User: What is the target, and where is its site? The target sequence is: MSSAQGGFQVSYTRQAQDDLLRLYDFLLARARHSEDLARAQEVIDQLREHVERRLSQTPHLYRHPLGNPHLRELVVAAPGAGYVALYDITDSRKVTVIAVRHQLEDDYL
The starting nanobody, numbered sequentially along its chain, is: EVQLVESGGGVVQPGGSLRLSCVASRISVSSIATAWYRQTPGNQRDWLATITRRGRLFYADSVKGRFTVSRDNAKNTVYLQMNSLRPEDTALYYCRDGVTGYWGQGTLVTVSS

Predicted structure:
Amino acid sequence: MSSAQGGFQVSYTRQAQDDLLRLYDFLLARARHSEDLARAQEVIDQLREHVERRLSQTPHLYRHPLGNPHLRELVVAAPGAGYVALYDITDSRKVTVIAVRHQLEDDYL
Amino acid sequence: EVQLVESGGGVVQPGGSLRLSCVASRISVSSIATAWYRQTPGNQRDWLATITRRGRLFYADSVKGRFTVSRDNAKNTVYLQMNSLRPEDTALYYCRDGVTGYWGQGTLVTVSS
């Protein structure tokens, strides 16, 4: 069966919200000038927009992580970085984002 | 759901001062970055200042030296202290958590003689 049509409601778990806060804090910690703040905000806004647009419309486009057939990953390109959203299709109308990470883990440390 | 609510706007004469409050619910202000914006009719919102989660402060050139951001974790509130106000500071003022992306209703500041 082809990908599902639009109309899924996208929500975030508390862990996914905390991940977004952590990713934003990491970008802001590296900021030197006010222009860096605008770029950091753009990264987060585009990340949320991309995740919500893709998962509301075609959540069945997926890659399962090895060893977990119930979870899916969406790779998101944002200005200057790549991110991965881990999600579950919880029913025919709902998608839940469970976690979000930078594709290069050492950038967080 | 996370909310940031602005208050403290009013009418003030040029050269006057006003302190705006941004009260958070369902999240600690110590866990987020909070930014202040303002908007005049027909224009996009202008960024003014940011306090990061770690307490670093950034200001737009237009308000540097006149506006100060502070945070009171016990009251879960971020403040914008505005001094030496000018007529061009007349606007609707917003605070925002950069992650949730929500905009509140704002608080109106009018500077007029």

Expert: It is a RelE/ParE family toxin from Inhella sp., and the site is a helical surface spanning roughly Arg14 to Arg48. All structures and outcomes here are predictions, with no measured affinities behind them.

User: Binder Phe58, in CDR2, rests against target Ala31, His33 and Leu37. What does Phe58Leu do?

Expert: It underperforms badly in silico. No reliable pose emerges, suggesting that this patch needs the broad aromatic ring.

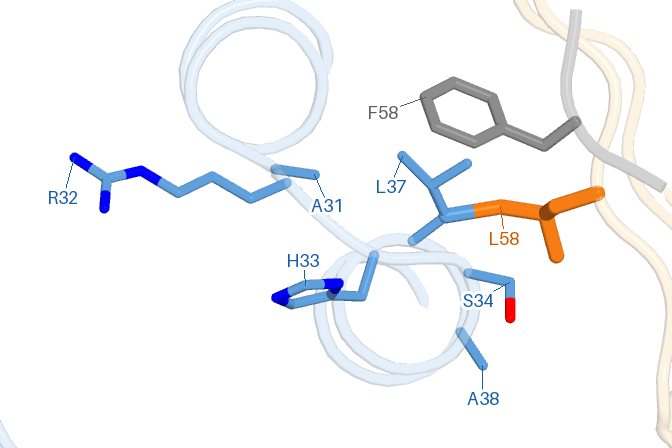
Phe58Leu near target Ala31, His33 and Leu37, with the old side chain gray, the new one orange and target residues blue. Throughout, dashed lines are the polar contacts of just the one model drawn; the description keeps to bonds found in a majority of the models.

User: And Thr50Leu, where the CDR2 threonine packs against target Leu37?

Expert: That ranks far worse. The binding mode becomes uncertain, perhaps because leucine is too long for the space.

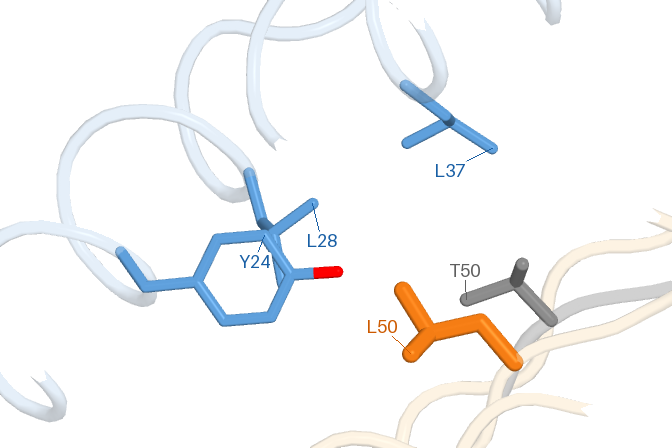
Thr50Leu with target Tyr24, Leu28 and Leu37.

User: CDR3's Arg96 forms a salt bridge with target Asp45. How does Arg96Glu fare?

Expert: It brings a large predicted loss, with no dependable pose. Reversing the charge probably turns attraction to Asp45 into repulsion.

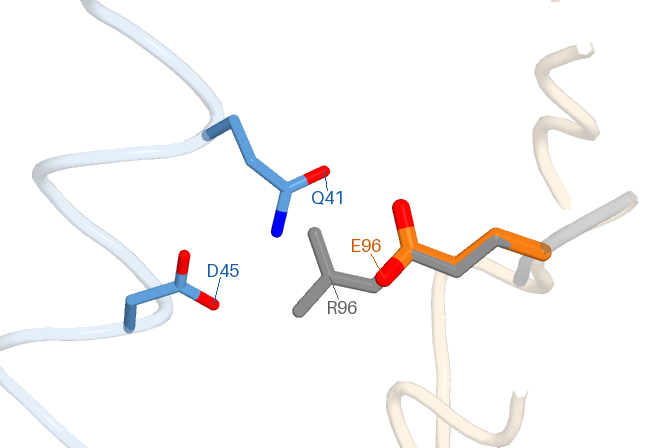
Arg96Glu overlaid on the reference pose, with target Gln41 and Asp45.

User: What about Thr50Val, at the threonine touching target Leu37?

Expert: This candidate outperforms the start in silico and becomes the reference, the design to beat. The pose shifts, and Val50 meets target Tyr24 and Leu28. Binder Trp47 gains target Ala38 and Gln41 but leaves Ser34, binder Arg53 pairs with target Asp18, and binder Ile32 and Thr52 lose packing. Valine keeps threonine's compact shape without the hydroxyl, which likely suits these hydrophobic neighbors.

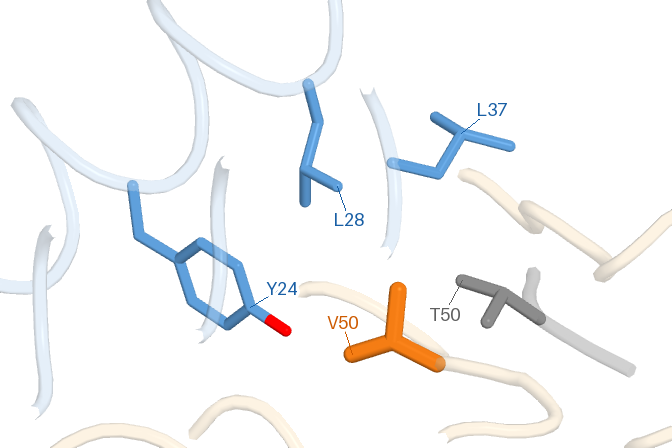
Thr50Val with target Tyr24, Leu28 and Leu37.

User: In this reference, CDR2's Arg56 only grazes target Ala29. How does Arg56Ile compare?

Expert: It ranks worse. Ile56 finds no lasting contact, although binder Arg53 picks up a salt bridge with target Asp25. Arginine's reach or charge may matter, but the contacts leave this unclear.

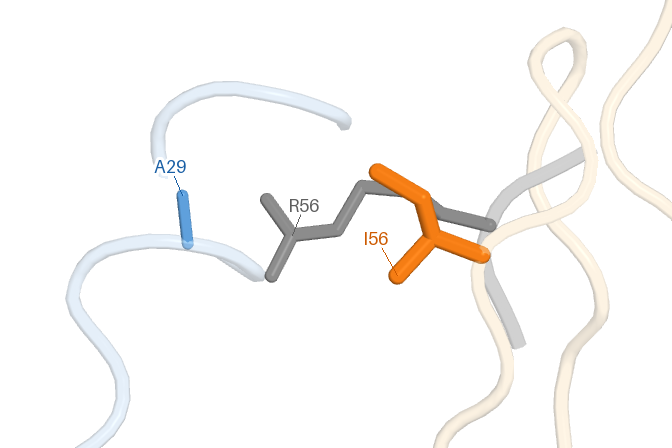
Arg56Ile with target Ala29.

User: What happens with Arg96Ser, at the arginine paired with target Asp45?

Expert: The predicted loss is large, and the binder's placement is unresolved. Since a neutral residue also fares poorly, the salt bridge itself probably matters.

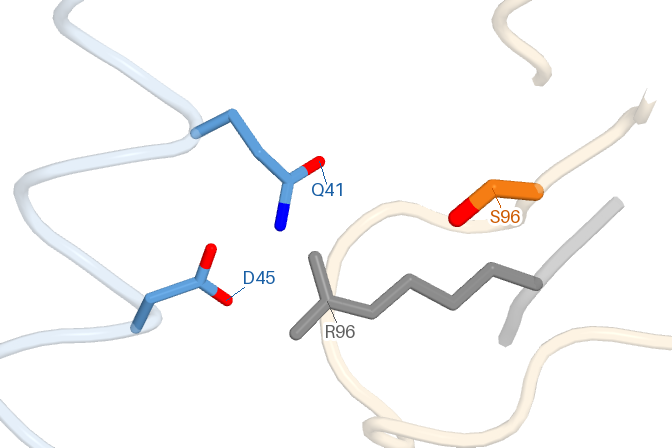
Arg96Ser with target Gln41 and Asp45.

User: Gly101 in CDR3 brushes target Arg48. What of Gly101Tyr?

Expert: It ranks much worse. The tyrosine only skims target Asp45 and Arg48, and binder Arg53 loses its bridge to target Asp18. The added bulk may disturb the loop or the pose.

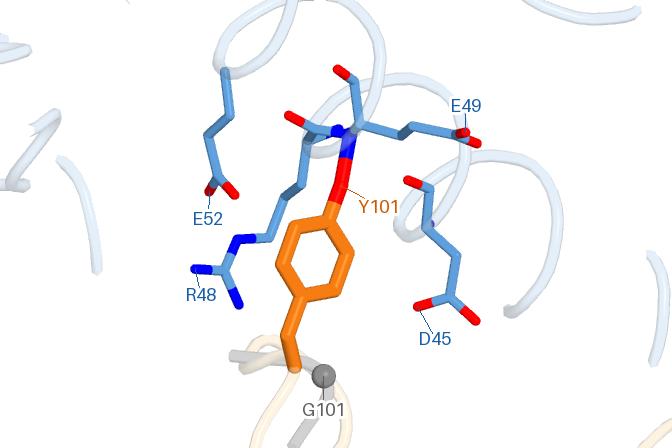
Gly101Tyr with target Asp45, Arg48, Glu49 and Glu52.

User: And Ile32Val, where the CDR1 isoleucine lightly touches target Leu21?

Expert: This one underperforms by a wide margin in silico. Valine keeps the faint contact, while binder Trp47 stops packing against target Gln41. The local contacts don't explain so large an effect.

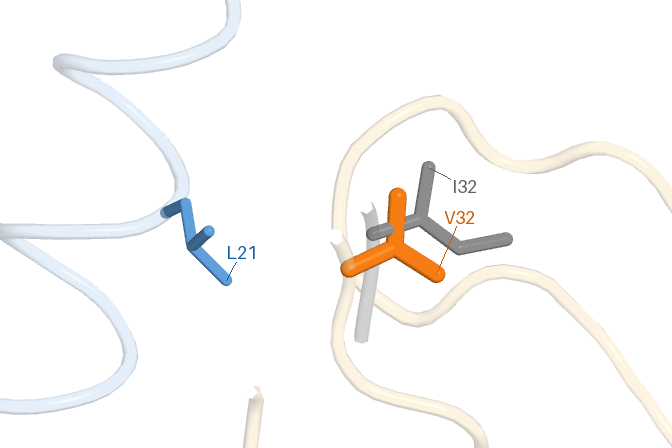
Ile32Val with target Leu21.

User: Ala35, also in CDR1, just reaches target Gln41. How does Ala35Tyr do?

Expert: It ranks far below the reference. No convincing complex forms, possibly because the ring crowds the interface.

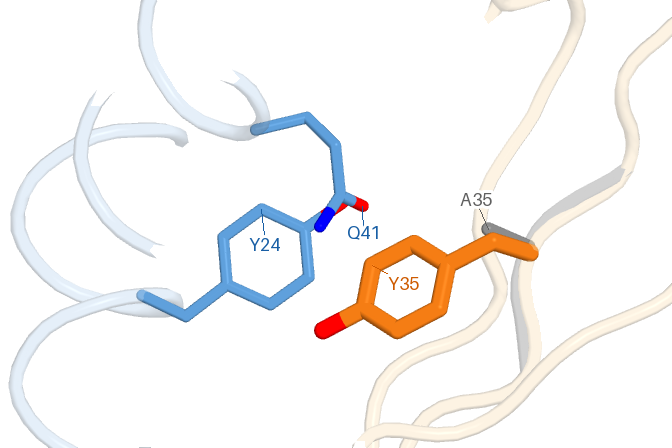
Ala35Tyr overlaid on the reference pose, with target Tyr24 and Gln41.

User: The backbone of CDR3's Gly98 hydrogen-bonds to target Gln41. What does Gly98His give?

Expert: A large predicted loss, without a trustworthy pose. With the backbone so near the target, there is probably too little room for a ring.

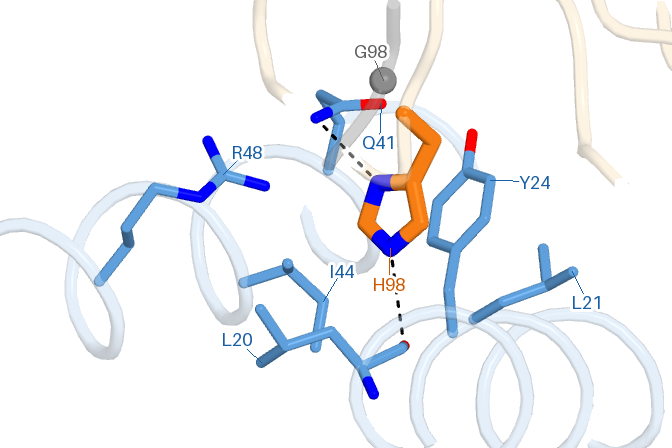
Gly98His with target Leu20, Leu21, Tyr24, Gln41, Ile44 and Arg48.

User: CDR2's Arg54 now makes only glancing contact with target Asp25. What about Arg54Tyr?

Expert: It ranks better and joins Val50 in the reference. Tyr54 packs against Asp25, and binder Thr52 gains a hydrogen bond to that aspartate. A rigid ring plausibly offers a steadier surface than a loosely engaged arginine.

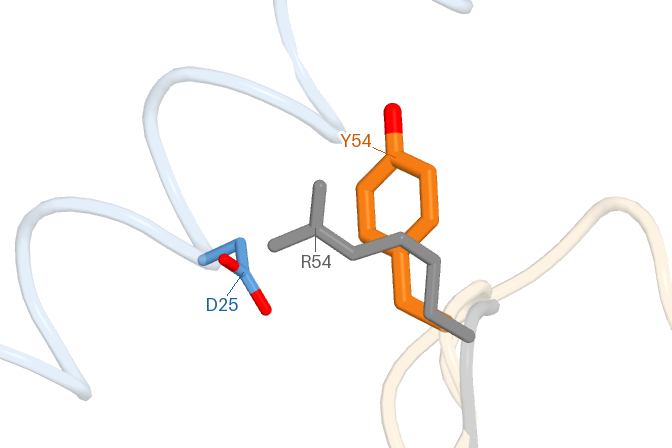
Arg54Tyr with target Asp25.

User: CDR1's Ala33 sits against target Tyr24. How does Ala33His fare?

Expert: It underperforms in silico. His33 packs against target Leu21 and Tyr24 and hydrogen-bonds to Asp25. However, binder Val50 loses Tyr24, while binder Thr52 loses its bond and Tyr54 its packing with Asp25. Histidine seems to make its contacts at its neighbors' expense.

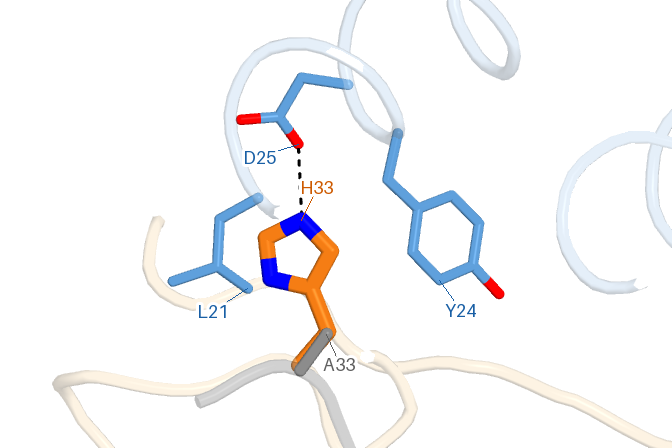
Ala33His with target Leu21, Tyr24 and Asp25.

User: And Ala35Glu, at the alanine bordering target Gln41?

Expert: The candidate ranks far worse, with no settled pose. Together with the tyrosine result, this suggests a tight space, where burying a charge could add to the cost.

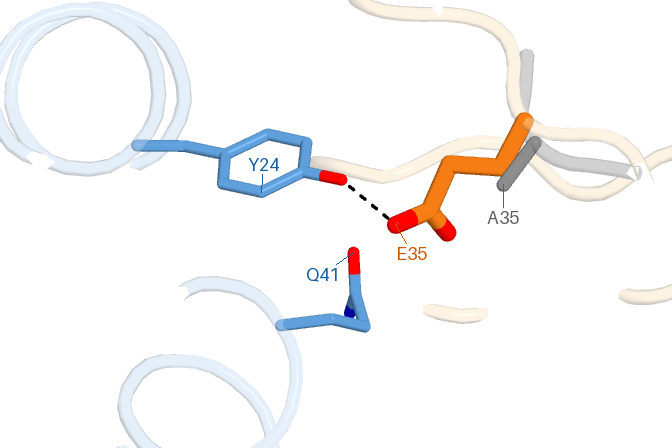
Ala35Glu with target Tyr24 and Gln41.

User: Binder Ile32 still grazes target Leu21. What does Ile32Val do with Tyr54 present?

Expert: The result is a predicted loss, milder than before. The contacts are essentially unchanged, so the cause is uncertain; isoleucine may help support CDR1's shape.

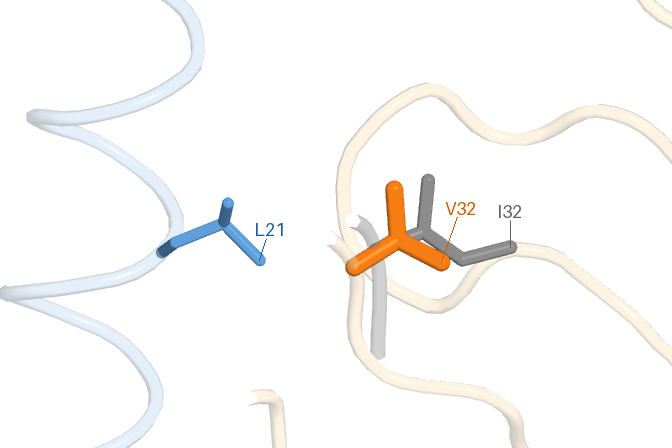
Ile32Val with target Leu21.

User: What about Gly98Ala, at the glycine whose backbone bonds to target Gln41?

Expert: This gives a predicted gain and enters the reference. Ala98 keeps the bond and adds packing against target Tyr24. Binder Trp47 now hydrogen-bonds to Tyr24, though it leaves Ala38. A methyl group apparently fills a gap too small for histidine.

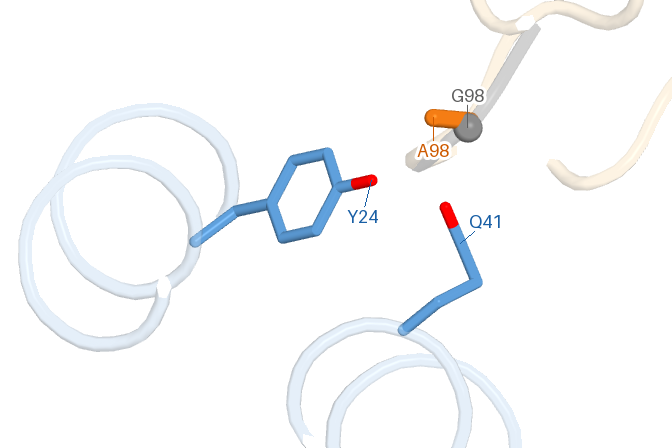
Gly98Ala with target Tyr24 and Gln41.

User: Binder Phe58 now lies against target Leu28, Ala29 and Leu37. How does Phe58Leu compare here?

Expert: It ranks worse. Leucine keeps Leu28 and Leu37 but misses Ala29. Binder Arg53 gains a bridge to target Asp25, and binder Asp61 a hydrogen bond to target Ser34. Meanwhile, binder Trp47 and Thr52 lose their bonds to target Tyr24 and Asp25, and binder Val50 loses target Leu28. The larger ring probably helps keep this region seated.

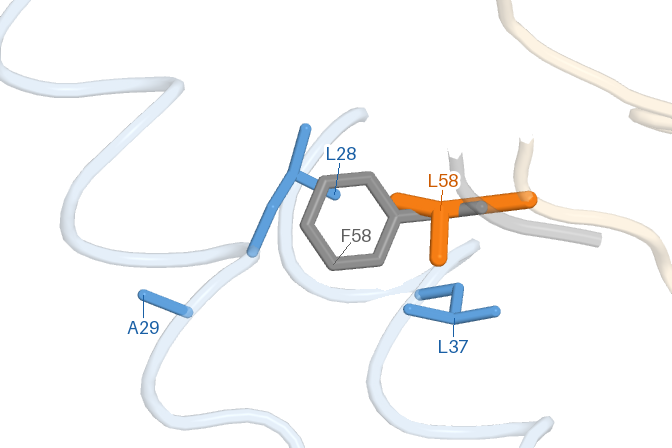
Phe58Leu with target Leu28, Ala29 and Leu37.

User: Which design is best overall?

Expert: Thr50Val/Arg54Tyr/Gly98Ala ranks far better than the start and has a confidently predicted interface. Its sequence is: EVQLVESGGGVVQPGGSLRLSCVASRISVSSIATAWYRQTPGNQRDWLAVITRYGRLFYADSVKGRFTVSRDNAKNTVYLQMNSLRPEDTALYYCRDAVTGYWGQGTLVTVSS

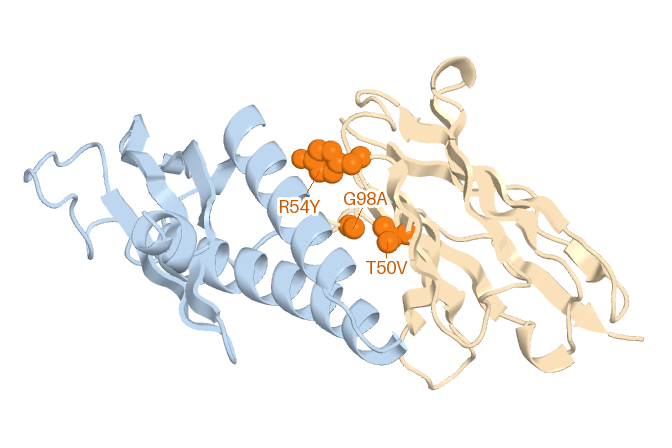
The final complex, with the target pale blue, the binder pale orange and the mutated side chains as orange spheres.

User: What does this target want from a binder?

Expert: The predictions favor close hydrophobic packing around target Tyr24. Binder Ala33, Val50, Ala98 and Val99 meet that ring, and framework Trp47 hydrogen-bonds to it. Val99 also covers target Leu20 and Leu21, while aromatic Phe58 covers target Leu28, Ala29 and Leu37. Mutations at binder positions 47 and 99 remain untested.

Polar contacts surround this core. Binder Arg96 pairs with target Asp45, and binder Arg53 with target Asp18. Target Asp25 receives a salt bridge from binder Arg56, a hydrogen bond from Thr52 and packing from Tyr54. The CDR3 backbone bonds to target Gln41 and Arg48.

On the binder, the predictions favor keeping positions 33, 35, 50, 98 and 101 compact, and disfavor trimming Ile32 or Phe58 or giving up the arginines at 56 and 96. A new contact appears most useful when it leaves the neighboring ones largely intact.